Side-chain changes in a minibinder against putative tail tubular protein A

Target, putative tail tubular protein A: MITELDIVNGCLATMGEVPLVEITDDHPFVPAARASFRSAMTEVAGRNWWFNTDTVTLRKTEGGMTYAPEDAVSVYPVWDDRLTVRGRRLYNRAEGTYEVGDQLCVVVRLLEFEDLPTMAKAHIKNHAVLSFQKNYDADQLRMQQLVQEKADSWSILNAEHIRQVQYNPMLSPELAIKIMRSGPRGASYRR

Starting binder: SMSKEEFVELFDLLLKELFRENGMNADKIIKEEVDRISKFKGGPRELGREANKAFIEVEDRYIQ

This is the structural model for those sequences.
């Protein structure tokens, strides 16, 4: 099981440092390693993947507003392309109203690192370690190795995502958006 | 560009996934709703609203 400590130790290893036993151990490189981890988390886990994309009905609240989930990075109403997210609420641009009722949506969520599949954790580790090396020590030979490791883990992760989207296209907001553009807004039944 | 046929196929897919994710077999319900949507008279915008409503009504009625 890959942990944040494993990622920090991966960063330290690129500097020839002894691995930490605890994440709370003092070490001059730990703050930089943790920053690289947080950056990699944002860049990787903030993207659409099969494992962080749900098709869910967003329900109108007591106040008449329909809110995006708190962990949502993106919200895509499935059939009504006039709806967008404004201030964490669904908003109908054509009618100028926040009162849009219940809506079936594709939601991309920002998951915690612990909830990610192993192949995503592995890619985040390689991403963070490469980012750390670029910012702190630019050894060209090690850099080439790390670039390859990141590319390999990306290929594994991306291949699984493509396979999952082929099985269920709603796991890709880009494809869902193309479907939605062709649907309610201006789709021709004959095109 | 999506045809109505492709739109109806997407609606069918979404209903099947709804029931499958909840461990249910509801072929008759799905077929009836898909047929109703396929015969719906109206423009693309009205079809989208009707599909949204129909999906949510099925979810509310059967997924508890």
């Amino acid at each position: 099981m890959i942990t944040e400590l494993d990622i920090v130790n991966g960063c330290l290893a690129t500097m020839g440092e002894v691995p930490l036993v605890e994440i709370t151990d003092d070490h001059p490189f730990v703050p930089a390693a943790r920053a690289s981890f947080r950056s990699a988390m944002t860049e990787v886990a903030g993207r659409n993947w099969w494992f962080n994309t749900d098709t869910v009905t967003l329900r109108k609240t007591e106040g008449g507003m329909t809110y995006a989930p708190e962990d949502a990075v993106s919200v895509y109403p499935v059939w009504d392309d006039r709806l967008t997210v404004r201030g964490r609420r669904l908003y109908n641009r054509a009618e100028g109203t926040y009162e849009v009722g219940d809506q079936l949506c594709v939601v991309v969520r920002l998951l915690e690192f612990e909830d990610l599949p192993t192949m995503a954790k592995a890619h985040i580790k390689n991403h963070a370690v490469l980012s750390f090396q670029k910012n702190y020590d630019a050894d060209q030979l090690r850099m080439q190795q790390l670039v390859q490791e990141k590319a390999d883990s990306w290929s594994i992760l991306n291949a699984e995502h493509i396979r999952q989207v082929q099985y269920n296209p709603m796991l890709s907001p880009e494809l869902a958006i193309k479907i939605m553009r062709s649907g309610p807004r201006g789709a021709s039944y004959r095109r | 560009s999506m045809s109505k046929e492709e739109f109806v196929e997407l609606f069918d897919l979404l209903l099947k996934e709804l029931f499958r994710e909840n461990g249910m077999n509801a072929d008759k319900i799905i077929k009836e709703e898909v047929d109703r949507i396929s015969k719906f008279k109206g423009g693309p915008r009205e079809l989208g609203r009707e599909a949204n409503k129909a999906f949510i009504e099925v979810e509310d009625r059967y997924i508890q």

Nothing was measured in the laboratory: all structures and effects on binding are computed predictions.

Round 1. Relative to the starting binder, which served as the first template, R49A with I56M made a far poorer predicted binder. In the binder's third helix, R49 had formed a salt bridge with target E95 while lying near the like charge of target R82, and I56 had rested against target T57, D102 and Q103. The variant could not be placed reliably on the target, and neither change could be blamed alone.

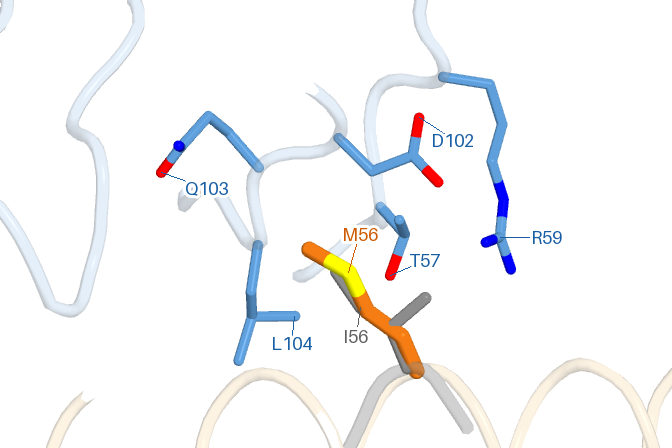
I56M is shown with the old side chain in gray, the new one in orange, and target T57, R59, D102, Q103 and L104 in blue. In every panel, a dashed line is a polar contact in that particular model; the text counts only contacts that most of the models share.

Round 2. The variant with L47I and D60Y showed a loss of predicted affinity. Binder L47 had made no steady contact, whereas D60, also in helix 3, had paired with target R59. Removing that salt bridge was a plausible cause, but the changes came together and yielded no dependable complex to inspect.

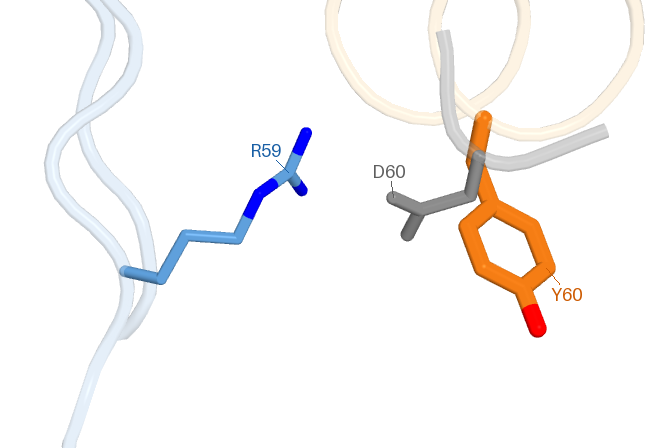
D60Y is shown beside target R59.

Round 3. The computed effect of R49W with E59D, judged against the template, was a reduction in binding. Binder E59 had made a hydrogen bond to target T57 and a salt bridge to target R59. Aspartate keeps the charge with less reach, and tryptophan cannot replace binder R49 in pairing with target E95. Either could have mattered, but the variant's position was uncertain.

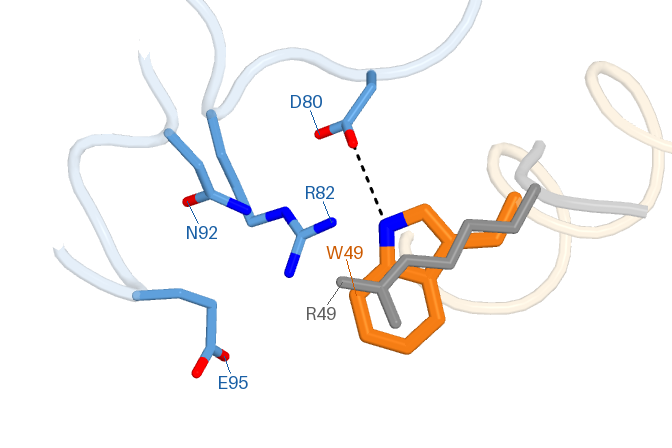
R49W is shown with target D80, R82, N92 and E95.

Round 4. For the binder carrying S1Q, predicted association was favored over the template, and this variant became the new template. Serine at the binder's N-terminus had lacked a steady partner, while the longer glutamine grazed target R181. The binder also shifted on the target, so this light contact may not explain the gain.

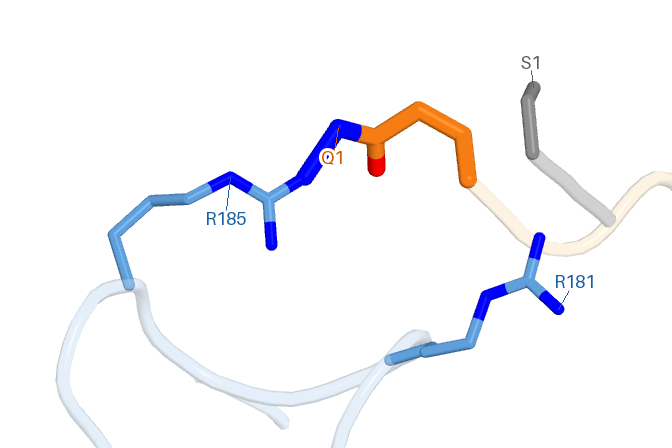
S1Q is shown on superposed binders near target R181 and R185.

Round 5. A51L with D60L was predicted to weaken binding greatly. The binder's small A51 had lain against target W79, where leucine might be too bulky, and leucine at position 60 could not keep the salt bridge to target R59. No reliable structure emerged to distinguish these explanations.

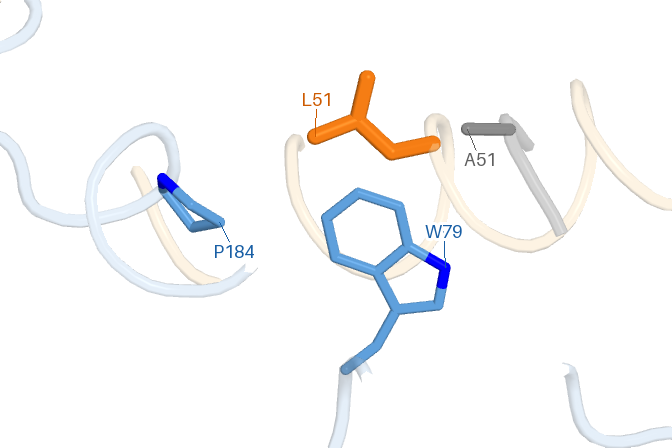
A51L is shown with target W79 and P184.

Round 6. Q1D moved predicted binding essentially nowhere, and the template kept Q1. Aspartate gave up the glancing contact with target R181 and found no steady replacement, suggesting that this contact contributed little.

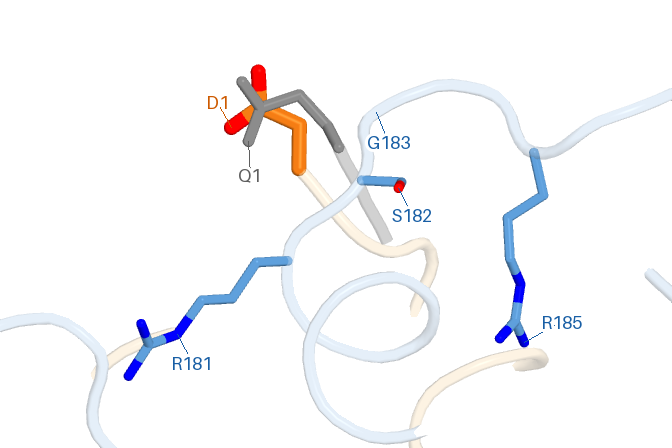
Q1D is shown near target R181, S182, G183 and R185.

Round 7. Relative to the template, F11W with R49K made a poorer predicted binder. Tryptophan in binder helix 1 still met target W79, and lysine left a positive charge near target R82. Elsewhere, binder R45 gained a salt bridge to target D81, while binder I56 lost contact with target Q103. This mixed picture did not clearly explain the decline.

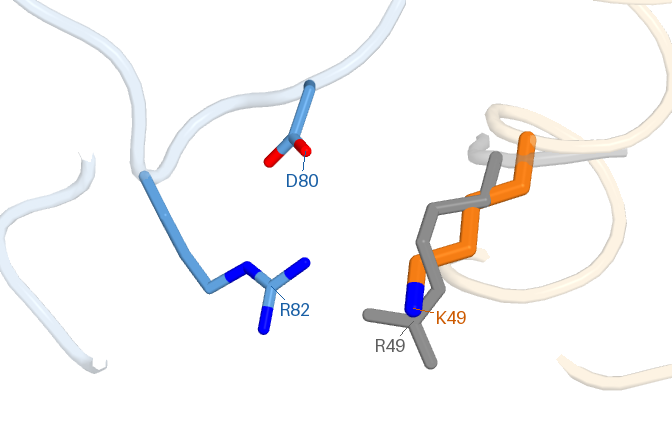
R49K is shown beside target D80 and R82.

Round 8. The E59I variant showed a large loss of predicted affinity. Isoleucine could supply neither the hydrogen bond to target T57 nor the salt bridge to target R59, and the binder no longer took up a well-defined position. Since the change came alone, it argued that this site needed the glutamate's polar interactions.

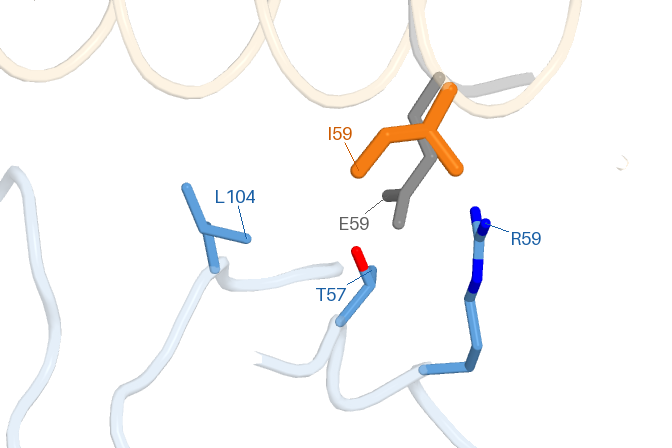
E59I is shown with target T57, R59 and L104.

Round 9. The computed effect of L14R with E59I was a large reduction in binding. Binder L14, in helix 1, had nestled against target W79 and M170, a nonpolar setting likely to suit arginine poorly. However, E59I alone had already caused a large loss and a similarly uncertain complex, so the cost of L14R remained unknown.

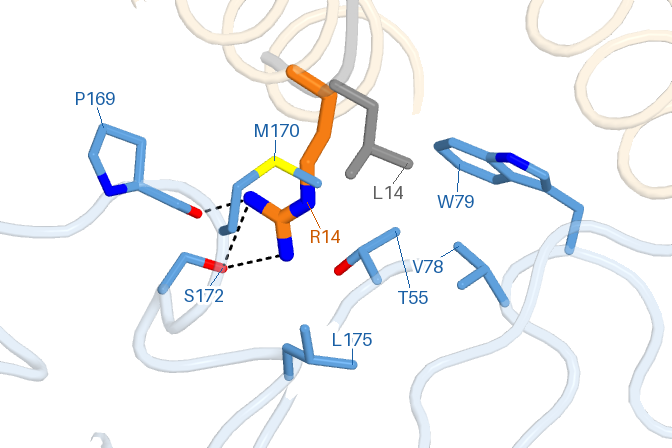
L14R is shown among target residues including V78, W79, P169 and M170.

Round 10. For the binder carrying L10E and N52Q, predicted association was strongly disfavored relative to the template. Binder L10 and N52 had both touched target W79, and N52 had also contacted target Q103 and hydrogen-bonded to the backbone of target D102 and L104. A charge beside the tryptophan or an overlong amide could have disturbed this arrangement, though no trustworthy placement was obtained.

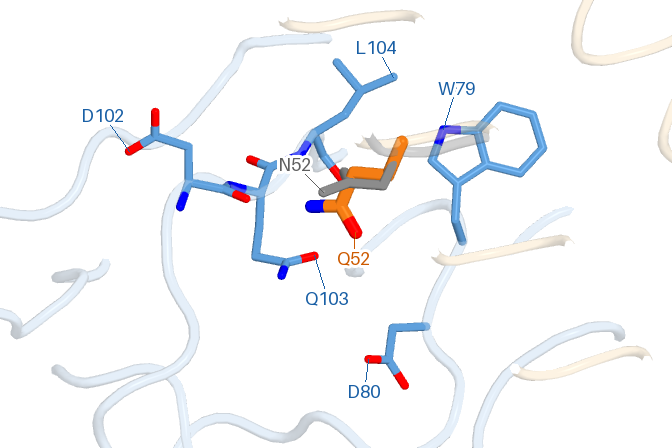
N52Q is shown on superposed binders with target W79, D80, D102, Q103 and L104.

Round 11. I56T was predicted to weaken binding greatly. Binder I56 had fitted against target T57, D102 and Q103, whereas the variant had no dependable binding position. Threonine is also branched but is smaller and more polar, so the site probably relied on isoleucine's nonpolar bulk. Even polar target residues offer carbon atoms for such packing.

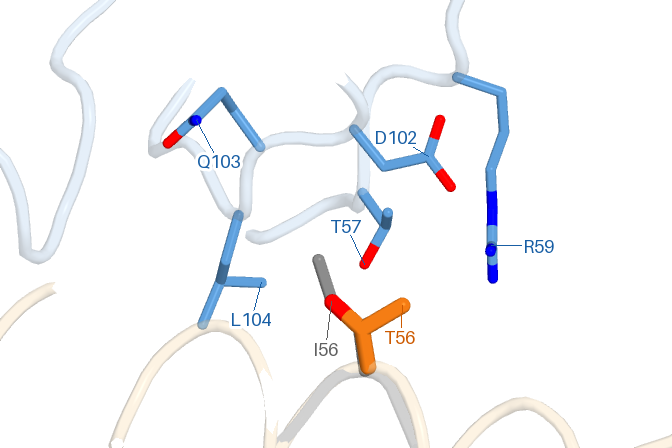
I56T is shown on superposed binders with target T57, R59, D102, Q103 and L104.

Round 12. R49K with N52V pushed predicted binding sharply downward. Lysine preserved the charge that had lain near target R82, but valine lacked the amide with which binder N52 had bonded to the target backbone. That loss seemed the likelier cause, although neither change was tried alone and the complex was poorly defined.

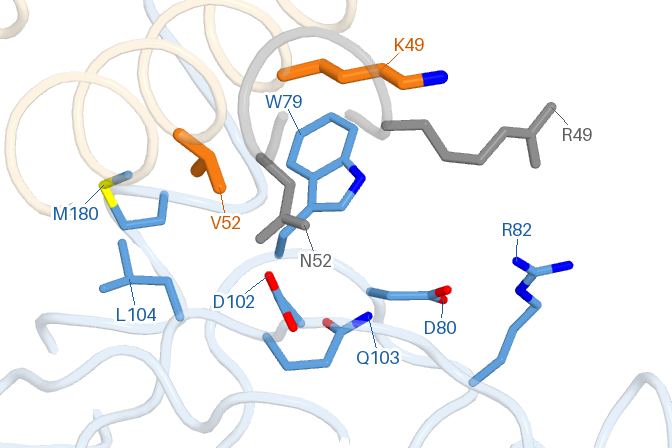
N52V and R49K are shown with target residues including W79, R82, D102 and L104.

Round 13. Relative to the template, M2Y with N52Q made a poorer predicted binder. The binder shifted, and its residue 2 exchanged target K178 for S182. Q52 still touched target W79 and hydrogen-bonded to target Q103 and the L104 backbone, but the bond to the D102 backbone was gone. Binder R45 and I56 also lost their packing against target R82 and Q103, respectively. The longer amide may have unsettled helix 3, though M2Y could have contributed.

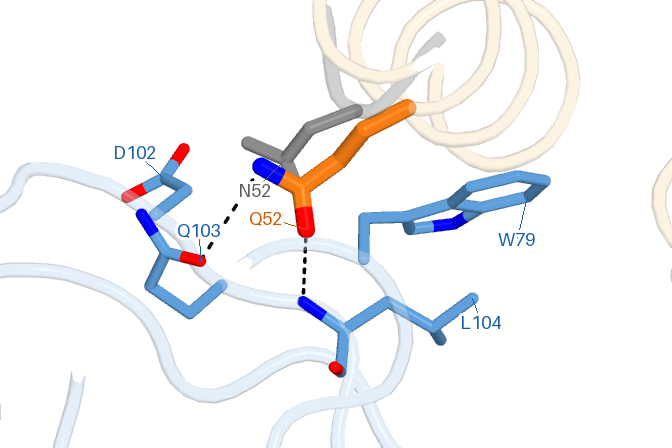
N52Q is shown with target W79, D102, Q103 and L104.

Round 14. The variant with E21K and F55Y showed a gain in predicted affinity, and both changes entered the template. Binder E21, in helix 1, had lacked a steady contact, whereas K21 donated a hydrogen bond to the backbone of target T55. Binder Y55 lay against target L104 as phenylalanine had, and binder L14 now reached that leucine too. The added contacts could explain the gain, but neither change could be credited separately.

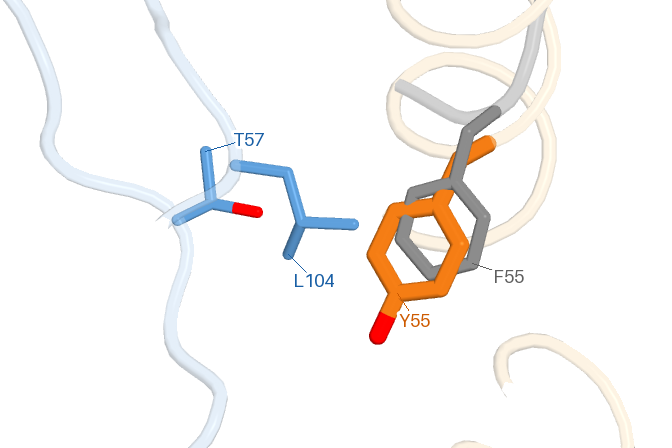
F55Y is shown beside target T57 and L104.

Round 15. The computed effect of F11R was a large reduction in binding. Arginine still touched target W79, but binder L10 lost contact with target I179, and binder E17 lost its hydrogen bond to target N168. Replacing a phenyl ring with a flexible, charged side chain apparently disturbed the seating of helix 1.

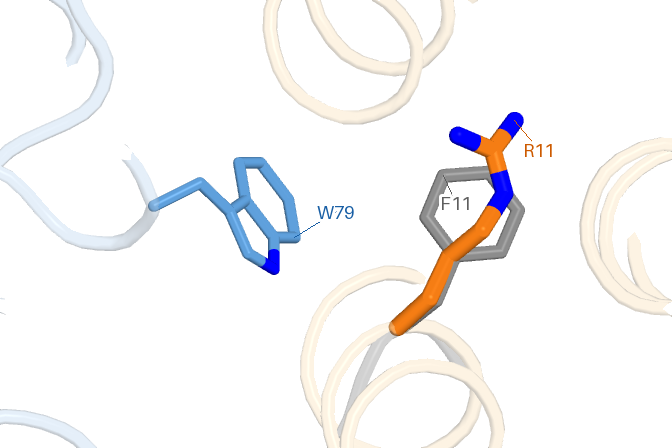
F11R is shown beside target W79.

Round 16. For the binder carrying L13R, predicted association was on par with the template, which retained L13. Leucine had leaned on target P169, while arginine only brushed target P169 and M170. The bond from binder E17 to target N168 disappeared again, suggesting that its loss alone did not explain round 15.

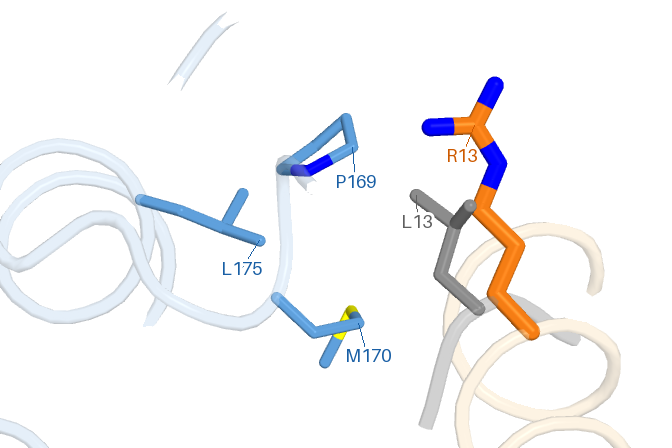
L13R is shown with target P169, M170 and L175.

Round 17. F7Q was predicted to strengthen binding and was carried into the template. Glutamine kept this helix 1 position in contact with target W79. The binder shifted, bringing its M2 onto W79 and separating its L10 from target I179. The slimmer side chain may have allowed a better overall fit, though the contacts did not establish this.

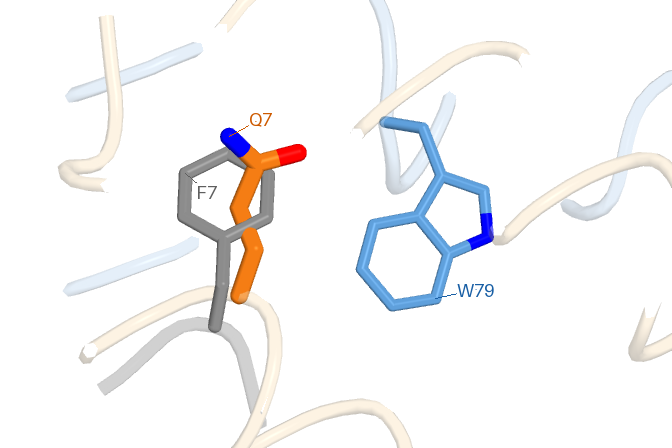
F7Q is shown beside target W79.

Round 18. R45E with N52L pushed predicted binding downward. Binder R45, in helix 3, had formed salt bridges with target D80 and D81 despite lying against target R82, and glutamate paired with R82 instead. Binder L52 touched target W79, Q103 and L104 but could not make asparagine's hydrogen bonds. The new interactions apparently failed to repay those lost, with each change's share unresolved.

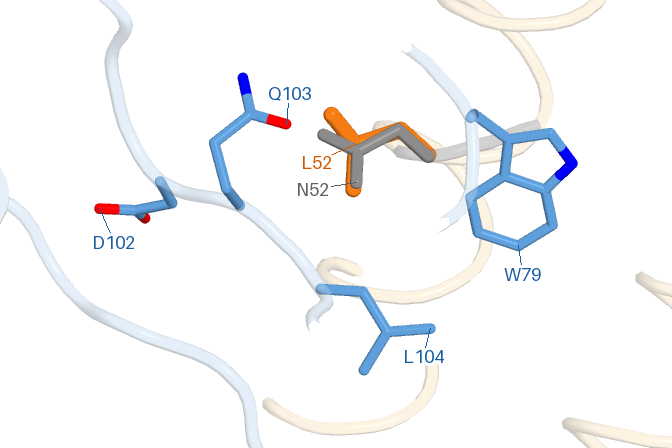
N52L is shown with target W79, D102, Q103 and L104.

The best design overall came from round 17. It carried S1Q, F7Q, E21K and F55Y and was predicted to bind far better than the starting binder.

Final binder: QMSKEEQVELFDLLLKELFRKNGMNADKIIKEEVDRISKFKGGPRELGREANKAYIEVEDRYIQ

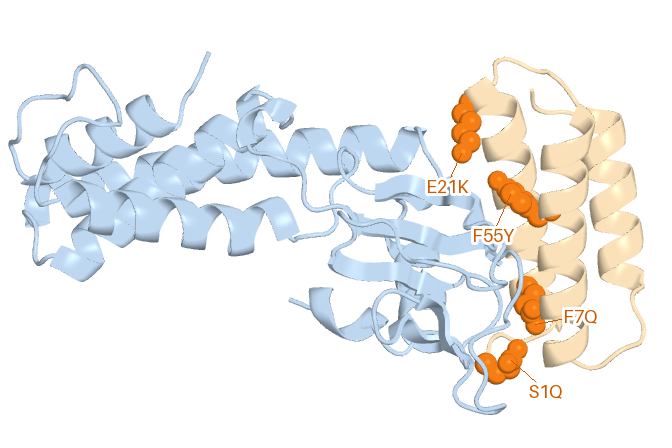
The final complex is shown with the target in pale blue, the binder in pale orange, and the side chains that differ from the start as orange spheres.

The predictions favored a binder that surrounded target W79 from two helices, using Q7, F11, L14, A51 and N52, joined by the N-terminal M2. Glutamine was preferred to phenylalanine at binder position 7, whereas position 11 did best with phenylalanine. Along binder helix 3, the clearest preferences were for nonpolar bulk at I56 and for the carboxylate of E59 facing target T57 and R59. Paired changes gave less direct support for keeping the binder's small A51, the short amide of N52 against the target backbone, positive R45 near target D80 and D81, and negative D60 near target R59. Binder K21 and Y55 were favored together, position 1 accepted glutamine or aspartate, and position 13 tolerated arginine. The changes most clearly to avoid, by these predictions, were arginine at binder position 11, threonine at 56 and isoleucine at 59.